Student: The target is a bacterial 8-oxo-dGTP diphosphatase: MLDIVAAILTNENDEILITKIAEGKNNGGCFEFPGGKIENGETRREALAREVKEELDIDIKVGEYFGESVYNDGGLGIKLNAFKGEIVSGDIKLSVHDEYKWVKKDELKDFKFLPADEKIVEELIAN

The starting nanobody, numbered sequentially along its chain, is: EVQLVESGGGLVQPGRSLTLSCAASGFTVSRNVMGWYRQAPGKQRELVAAILGGQTMYADSVKGRFTISRDNAKNSIYLQMNSLRPEDTALYYCAKIDHPASFLFNDDAVDYWGQGTQVTVSS

Predicted starting complex, target first:
């Protein structure tokens, strides 16, 4: 089971940041929450701040744990650990994604997400 | 240019061990999801082990027998295969995996493949 981290970043308008996977990649055109891997010696929160800085060139305040999404197939799987957060400084500059959007929670259903992110989307909409 | 070069395959008897090596160039292995896949004759290629950061993952069929590892200084990954069985006979591929959440670790998840190294386990 590989643990990864993802950020549910909100702005002053209660919009959530989503990012689009680059065309030409597997699942290109799908959306995901920004995040990534946990490196040796990092806490989940440290990894999230680092990945968001690397991908979006922003500094965030990592808030409360929101929940997890587990996808498992034959002993192979991922656990996506989602944390709430907000931007504390910087302007979004994409390095790996094709685009980003700020969307209202009830608009999330209008976008196609990766399987692991879909469970997080469902939980966000239900709350 | 991204390249992945596997080595260490060969013919071995059941119950013996082999170590596979994969040297990477054109990217940093420690910053990416790396994996070992295998394809037995007439079968689909399957992931047997993956490494990301300090985390490792194994298919149930090899868990407890195979160990994936990484050497950051040599920009390489390894697969230690212990207690080899005839059913482990396959062409073994080193792979750079695109994105863990994009999923299922099937062939479509892989950015770059090595050429493969043959492992044959027979008495």
């Amino acid at each position: 089971m590989l643990d990864i981290v993802a950020a549910i970043l909100t702005n002053e308008n209660d919009e959530i940041l989503i990012t689009k996977i680059a065309e030409g990649k597997n699942n290109g055109g799908c959306f995901e929450f920004p995040g990534g891997k946990i490196e040796n010696g990092e806490t989940r929160r440290e990894a999230l701040a680092r990945e968001v800085k690397e991908e979006l060139d922003i500094d965030i305040k990592v808030g409360e744990y929101f929940g997890e999404s587990v996808y498992n197939d034959g002993g192979l799987g991922i656990k996506l650990n989602a944390f709430k957060g907000e931007i504390v400084s910087g302007d979004i500059k994409l390095s790996v994604h094709d685009e980003y959007k700020w969307v209202k929670k009830d608009e999330l259903k209008d976008f196609k997400f990766l399987p692991a992110d879909e469970k997080i989307v469902e939980e966000l909409i239900a709350n | 240019e991204v390249q992945l070069v596997e080595s260490g395959g060969g013919l071995v008897q059941p119950g013996r061990s082999l170590t596979l090596s994969c040297a990477a160039s054109g990217f940093t292995v420690s910053r990416n999801v790396m994996g070992w896949y295998r394809q037995a004759p007439g079968k689909q290629r399957e992931l047997v082990a993956a490494i990301l950061g300090g985390q490792t993952m194994y298919a149930d069929s090899v868990k407890g027998r195979f160990t994936i590892s990484r050497d950051n200084a040599k920009n390489s990954i390894y697969l230690q295969m212990n207690s080899l069985r005839p059913e482990d006979t396959a062409l073994y591929y080193c792979a750079k995996i695109d994105h863990p959440a994009s999923f299922l670790f099937n062939d479509d998840a892989v950015d770059y493949w090595g050429q493969g190294t043959q492992v044959t386990v027979s008495s």

Tutor: All structures and effects on binding here come from computational prediction, not laboratory measurement.

Student: What does Pro100Ala do in the binder's CDR3?

Tutor: Pro100 rests against target Ile4. With alanine, predicted affinity falls, and the binder cannot be placed reliably. The proline ring probably both supplies a nonpolar contact and holds the loop in shape.

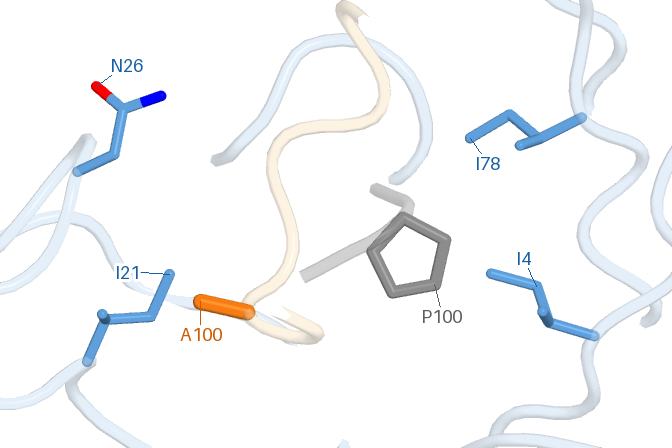
Pro100Ala is overlaid on the earlier pose, with the old side chain gray, the new one orange and target residues, including Ile4 and Ile78, blue. The close-ups each come from a single predicted structure, whose polar contacts are dashed; the description keeps to bonds found in a majority of the models.

Student: What about Met57Asp in CDR2?

Tutor: Met57 lies against target Leu2, Leu76 and Gly77. The variant scores above the start and becomes the running best. Asp57 keeps both leucine contacts and hydrogen-bonds to the target backbone at Met1 and Gly77. Its short carboxylate seems well placed to accept bonds from backbone amides, which methionine does poorly.

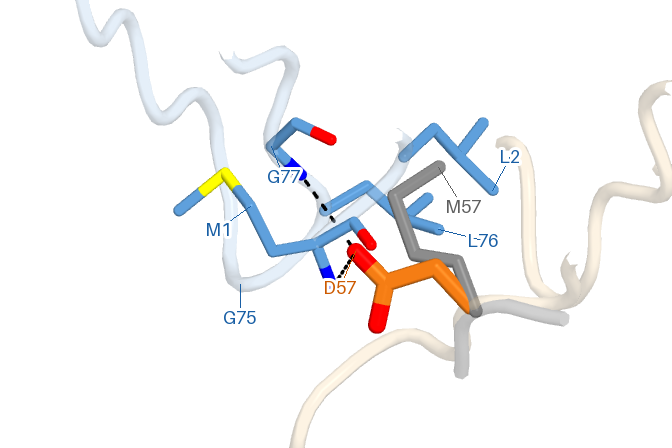
Met57Asp is shown with target Met1, Leu2, Leu76 and Gly77.

Student: And Asp57Arg at the same position?

Tutor: This replaces the carboxylate bonded to target Met1 and Gly77. Predicted affinity falls sharply, and no dependable binding mode emerges. Arginine is long, positive and a hydrogen-bond donor, so it presumably cannot take over an acceptor's role. Asp57 stays.

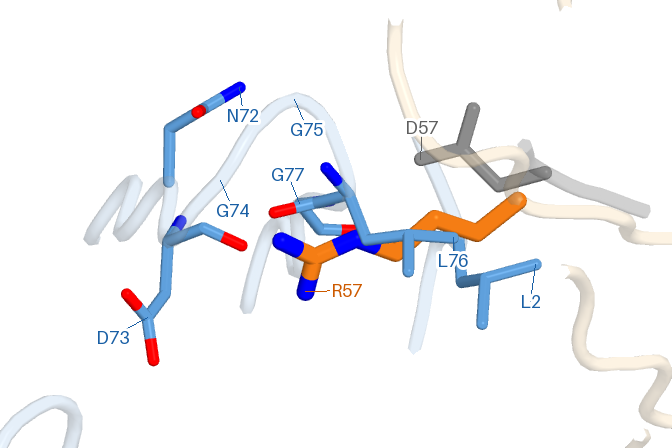
Asp57Arg is overlaid on the earlier pose near target Leu2, Leu76 and Gly77.

Student: How does His99Tyr fare in CDR3?

Tutor: His99 hydrogen-bonds to target Glu32 and touches Leu114. Tyrosine ranks lower than the running best, and its placement is uncertain. It can also donate a hydrogen bond, but from farther out on a larger ring, which may not suit the distance to Glu32.

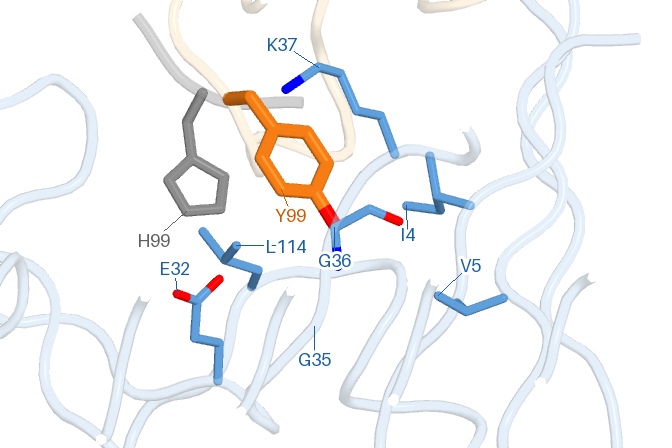
His99Tyr appears among target Glu32, Lys37 and Leu114.

Student: What happens with Ser30Thr + Asp98Ser + Phe103Tyr?

Tutor: In CDR1, Ser30 grazes target Lys37. In CDR3, Asp98 contacts target Asn26 and bonds to its backbone, while Phe103 leans on target Pro115. The combination scores far below the running best and yields no trustworthy structure. Losing the aspartate's bond or burying a new hydroxyl could be costly, but this step cannot separate the causes.

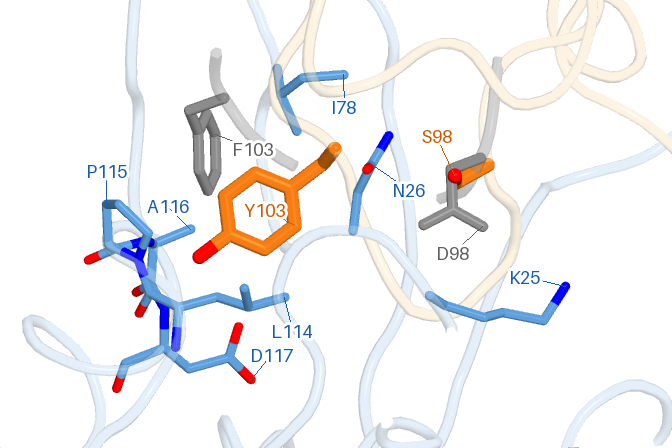
Phe103Tyr and Asp98Ser are overlaid on the earlier pose with target Lys25, Asn26 and Pro115.

Student: Does Arg31Lys in CDR1 change anything?

Tutor: Arg31 only brushes target Lys37. The mutation is predicted to be neutral and is not kept. Lysine makes the same glancing contact, so the two positive side chains appear interchangeable here.

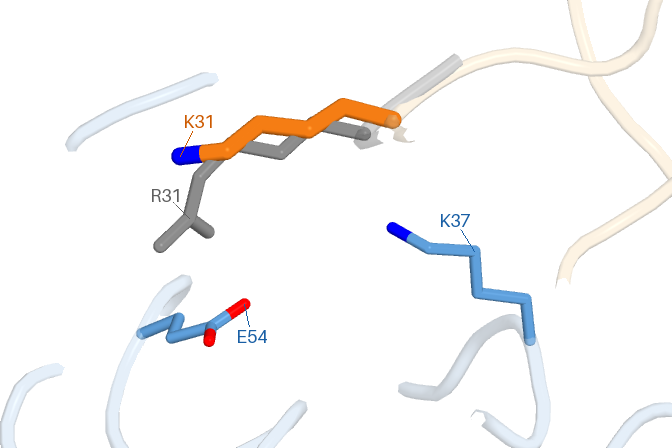
Arg31Lys is drawn with target Lys37 and Glu54.

Student: What about Leu104Gln in CDR3?

Tutor: Leu104 lightly touches target Tyr71 and Asp73. Predicted affinity falls. Glutamine holds no consistent contact with the target, suggesting that even a marginal nonpolar contact helps, or that leucine supports the loop's shape.

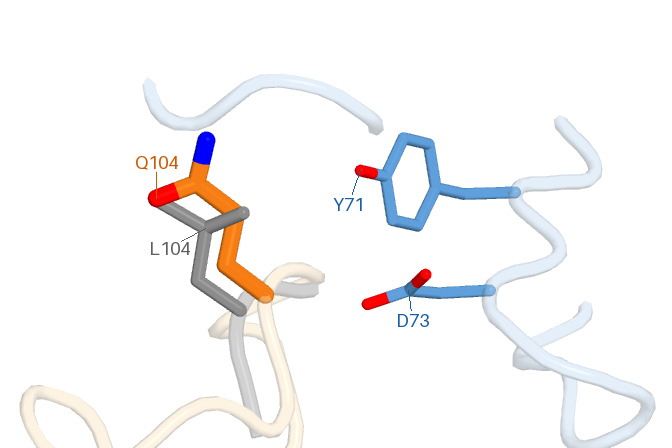
Leu104Gln is shown beside target Tyr71 and Asp73.

Student: Where does Leu52Asp in CDR2 rank?

Tutor: Leu52 sits against target Lys37. The variant ranks far lower than the running best, with no reliable arrangement of the complex. An acid near a lysine might look attractive, but much of lysine's side chain is hydrocarbon. Leucine may cover that portion, where a carboxylate would lose water without gaining a partner.

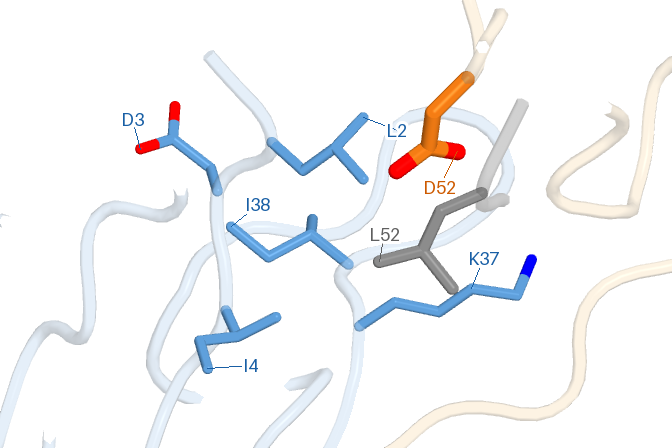
Leu52Asp appears with target Leu2, Ile4 and Lys37.

Student: And Gln55Tyr, in the same loop?

Tutor: Gln55 lies along target Leu2 and Asp3 and hydrogen-bonds to the Asp3 backbone. Tyrosine is predicted to be strongly deleterious, and its contacts cannot be assigned. A rigid ring probably cannot reproduce the bond that the slim, flexible amide makes to this strand.

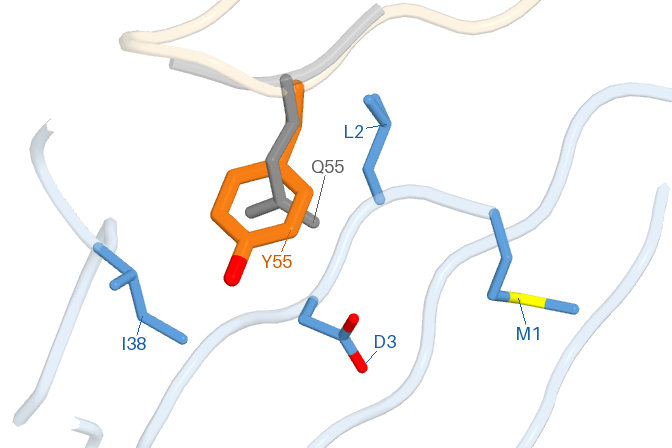
Gln55Tyr is overlaid on the earlier pose beside target Leu2 and Asp3.

Student: What comes of Arg31Leu + Gly54Ala + Leu104Ile?

Tutor: All three old residues touch the target lightly: Arg31 at Lys37, CDR2's Gly54 at Ile38, Glu39 and Asn40, and Leu104 at Tyr71 and Asp73. This step scores below the running best. The Leu31 backbone bonds to target Lys37, Ala54 skims only Asn40, and Ile104 skims Asp73 and Ile78. Binder Asp98 also stops packing against target Asn26. The loops may shift, but no single mutation can be blamed.

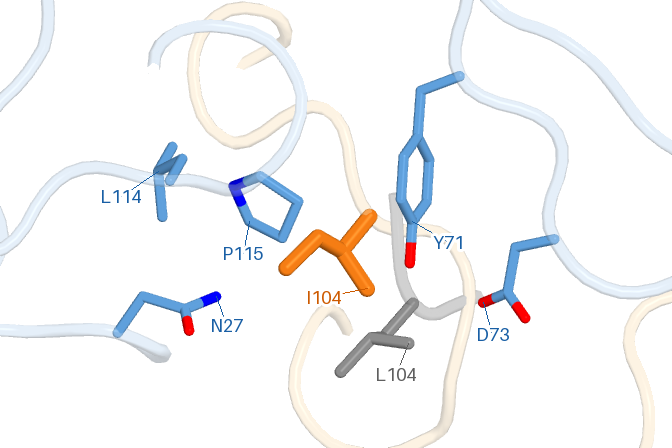
Leu104Ile is shown with target Asn27, Tyr71 and Asp73.

Student: How about Ala59Gln in CDR2?

Tutor: Ala59 sits just within reach of target Gly74 and Leu76. Predicted affinity is essentially unchanged, so alanine stays. Glutamine makes the same faint contacts. Elsewhere, binder Leu104 gains packing with target Gly77 while binder Phe105 loses it with Ile78, changes that may offset each other.

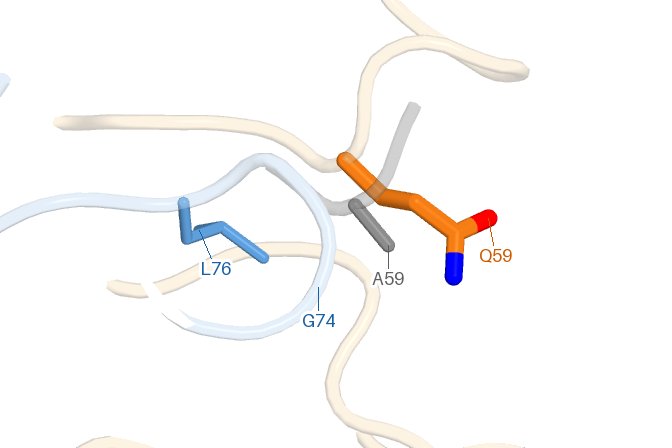
Ala59Gln is drawn beside target Gly74 and Leu76.

Student: What does Phe103Thr do?

Tutor: It removes the ring that rests on target Pro115. The variant ranks lower. Threonine only grazes target Asn27, Tyr71 and Pro115, and binder Asp57 loses its bond to target Gly77. Aromatic rings stack well against proline, and threonine is probably too small to substitute.

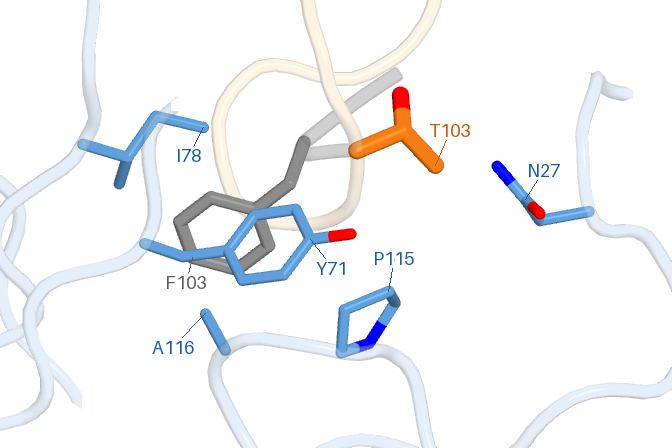
Phe103Thr appears among target Asn27, Tyr71 and Pro115.

Student: And Leu52Phe?

Tutor: This again replaces the leucine against target Lys37. Predicted affinity falls, though less than with aspartate, and the binding geometry is uncertain. Taken together, the two variants suggest that this position needs leucine's size and shape as well as its nonpolar character.

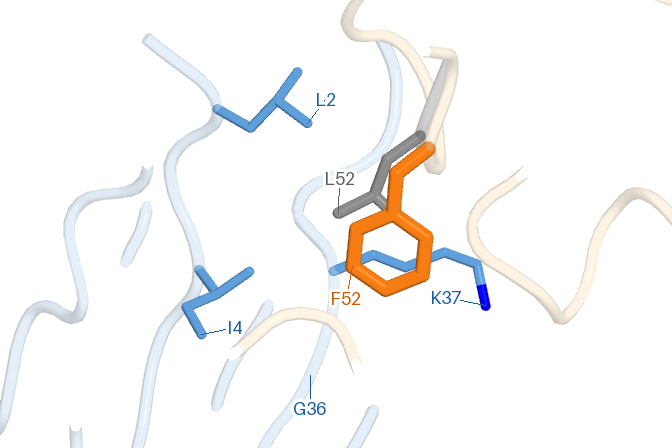
Leu52Phe is shown with target Leu2, Ile4, Gly36 and Lys37.

Student: How does Asp57Glu compare?

Tutor: Asp57 bonds to the backbone of target Met1 and Gly77 while touching Leu2 and Leu76. Glutamate scores far below it, leaving the binder without a convincing placement. The charge is the same, so the extra methylene probably pushes the carboxylate out of position. With methionine and arginine also ranking lower, precise reach seems essential.

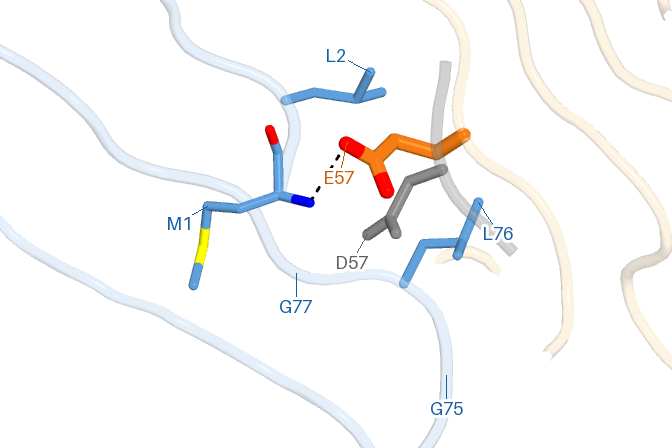
Asp57Glu is drawn with target Met1, Leu2, Leu76 and Gly77.

Student: What happens with Ala101Lys in CDR3?

Tutor: Ala101 has only slight contact with target Ile4, Leu114 and Asp117. Predicted affinity rises, making this the running best, with Asp57 retained. Lys101 extends along target Ile4, Leu80 and Leu114, forms salt bridges with Glu32 and Asp117, and bonds to the backbone of target Phe33. Its hydrocarbon stem and positive tip appear to match a pocket with nonpolar walls and acidic partners. Binder Phe105 also shifts from target Ile78 to Tyr71.

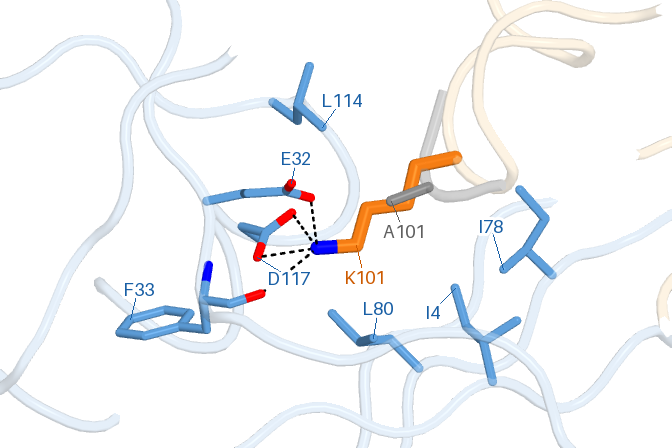
Ala101Lys appears among target Ile4, Glu32, Leu80, Leu114 and Asp117.

Student: What about Val33Phe + Asp98Phe + Lys101Asp?

Tutor: Val33 in CDR1 has no stable target contact. Asp98 touches target Lys25 and Asn26, bonding to the latter's backbone, and Lys101 holds those salt bridges. The combination ranks far higher and becomes the running best.

Binder Phe33 now meets target Leu2 and Ile78, and Phe98 lies against target Asn26 and Asn27. Asp101 touches target Leu114 and Ala116, with a backbone-to-backbone bond to Ala116. Binder Pro100 gains contact with target Ile78, and Phe103 with Ser69 and Val70, while Leu104 loses Ile78 and Asp108 loses its bond to Asn26.

Asp101 also sits close to target Glu32 and Asp117, where like charges should repel. Broader packing may outweigh that cost, but no mutation is isolated, so aspartate itself is not shown to help.

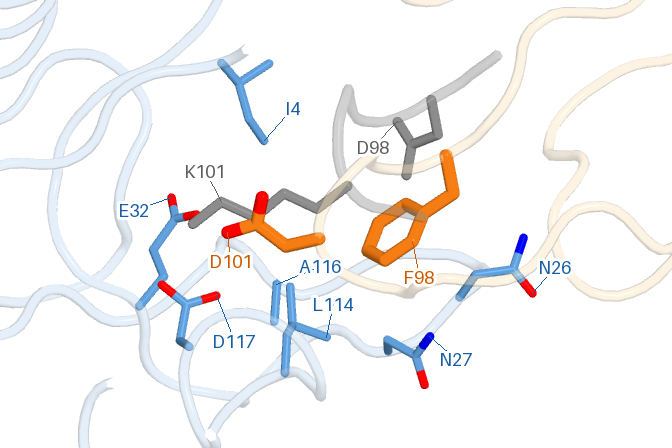
Lys101Asp and Asp98Phe are shown with target Asn26, Asn27, Glu32, Ala116 and Asp117.

Student: And Gly54Arg + Asp101Phe + Phe103Tyr?

Tutor: Gly54 and Asp101 make backbone bonds to target Ile38 and Ala116, respectively. Phe103 nestles among target Ser69, Val70, Tyr71, Ile78, Pro115, Ala116 and Lys119. This step is predicted to be strongly deleterious, and the modelled complex is unreliable. Each mutation adds bulk, so crowding is plausible. Phe103Tyr appears in two poorly ranked combinations, but never alone, so its role remains unproven.

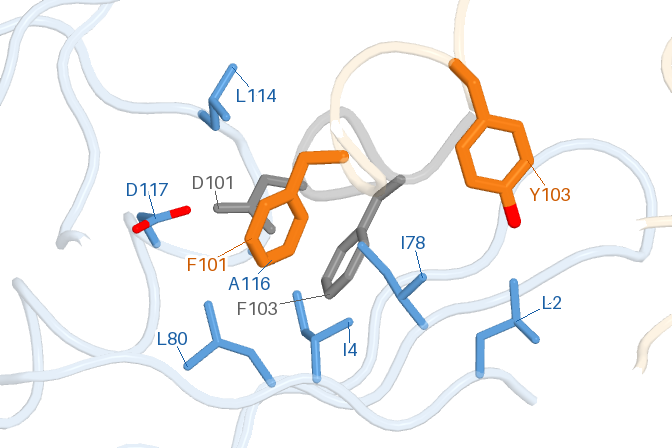
Asp101Phe and Phe103Tyr are drawn with target Ile78, Leu114, Ala116 and Asp117.

Student: Which design ranks highest overall?

Tutor: The one carrying Val33Phe + Met57Asp + Asp98Phe + Ala101Asp relative to the start. It scores far above the starting design and has a confidently predicted interface: EVQLVESGGGLVQPGRSLTLSCAASGFTVSRNFMGWYRQAPGKQRELVAAILGGQTDYADSVKGRFTISRDNAKNSIYLQMNSLRPEDTALYYCAKIFHPDSFLFNDDAVDYWGQGTQVTVSS

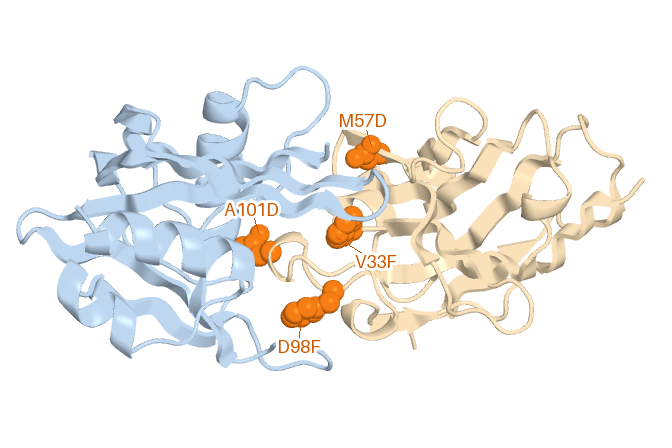
The whole final complex shows the target in pale blue and the binder in pale orange, with side chains that differ from the start as orange spheres.

Student: So what does this target want from a binder?

Tutor: In CDR2, the predictions favor exact fit: a short aspartate at 57 for the backbone of target Met1 and Gly77, glutamine at 55 for the Asp3 backbone, and leucine at 52 against Lys37. In CDR3, they favor His99 bonding to target Glu32, Pro100 against Ile4, Phe103 between Tyr71 and Pro115, and leucine over glutamine at 104. Binder Phe105 and framework Leu47 add nonpolar contact with target Leu76, though neither is varied.

Phenylalanines at binder positions 33 and 98 are favored as a set with Asp101, while lysine at 101 is predicted to be beneficial on its own in place of alanine. The lightly engaged positions 31 and 59 tolerate lysine and glutamine, respectively, without gain.

The predictions argue against longer side chains at 57, an acid or a ring at 52, tyrosine at 55 or 99, and smaller residues at 100 or 103. Where a contact already fits closely, they favor preserving its length and shape as well as its charge.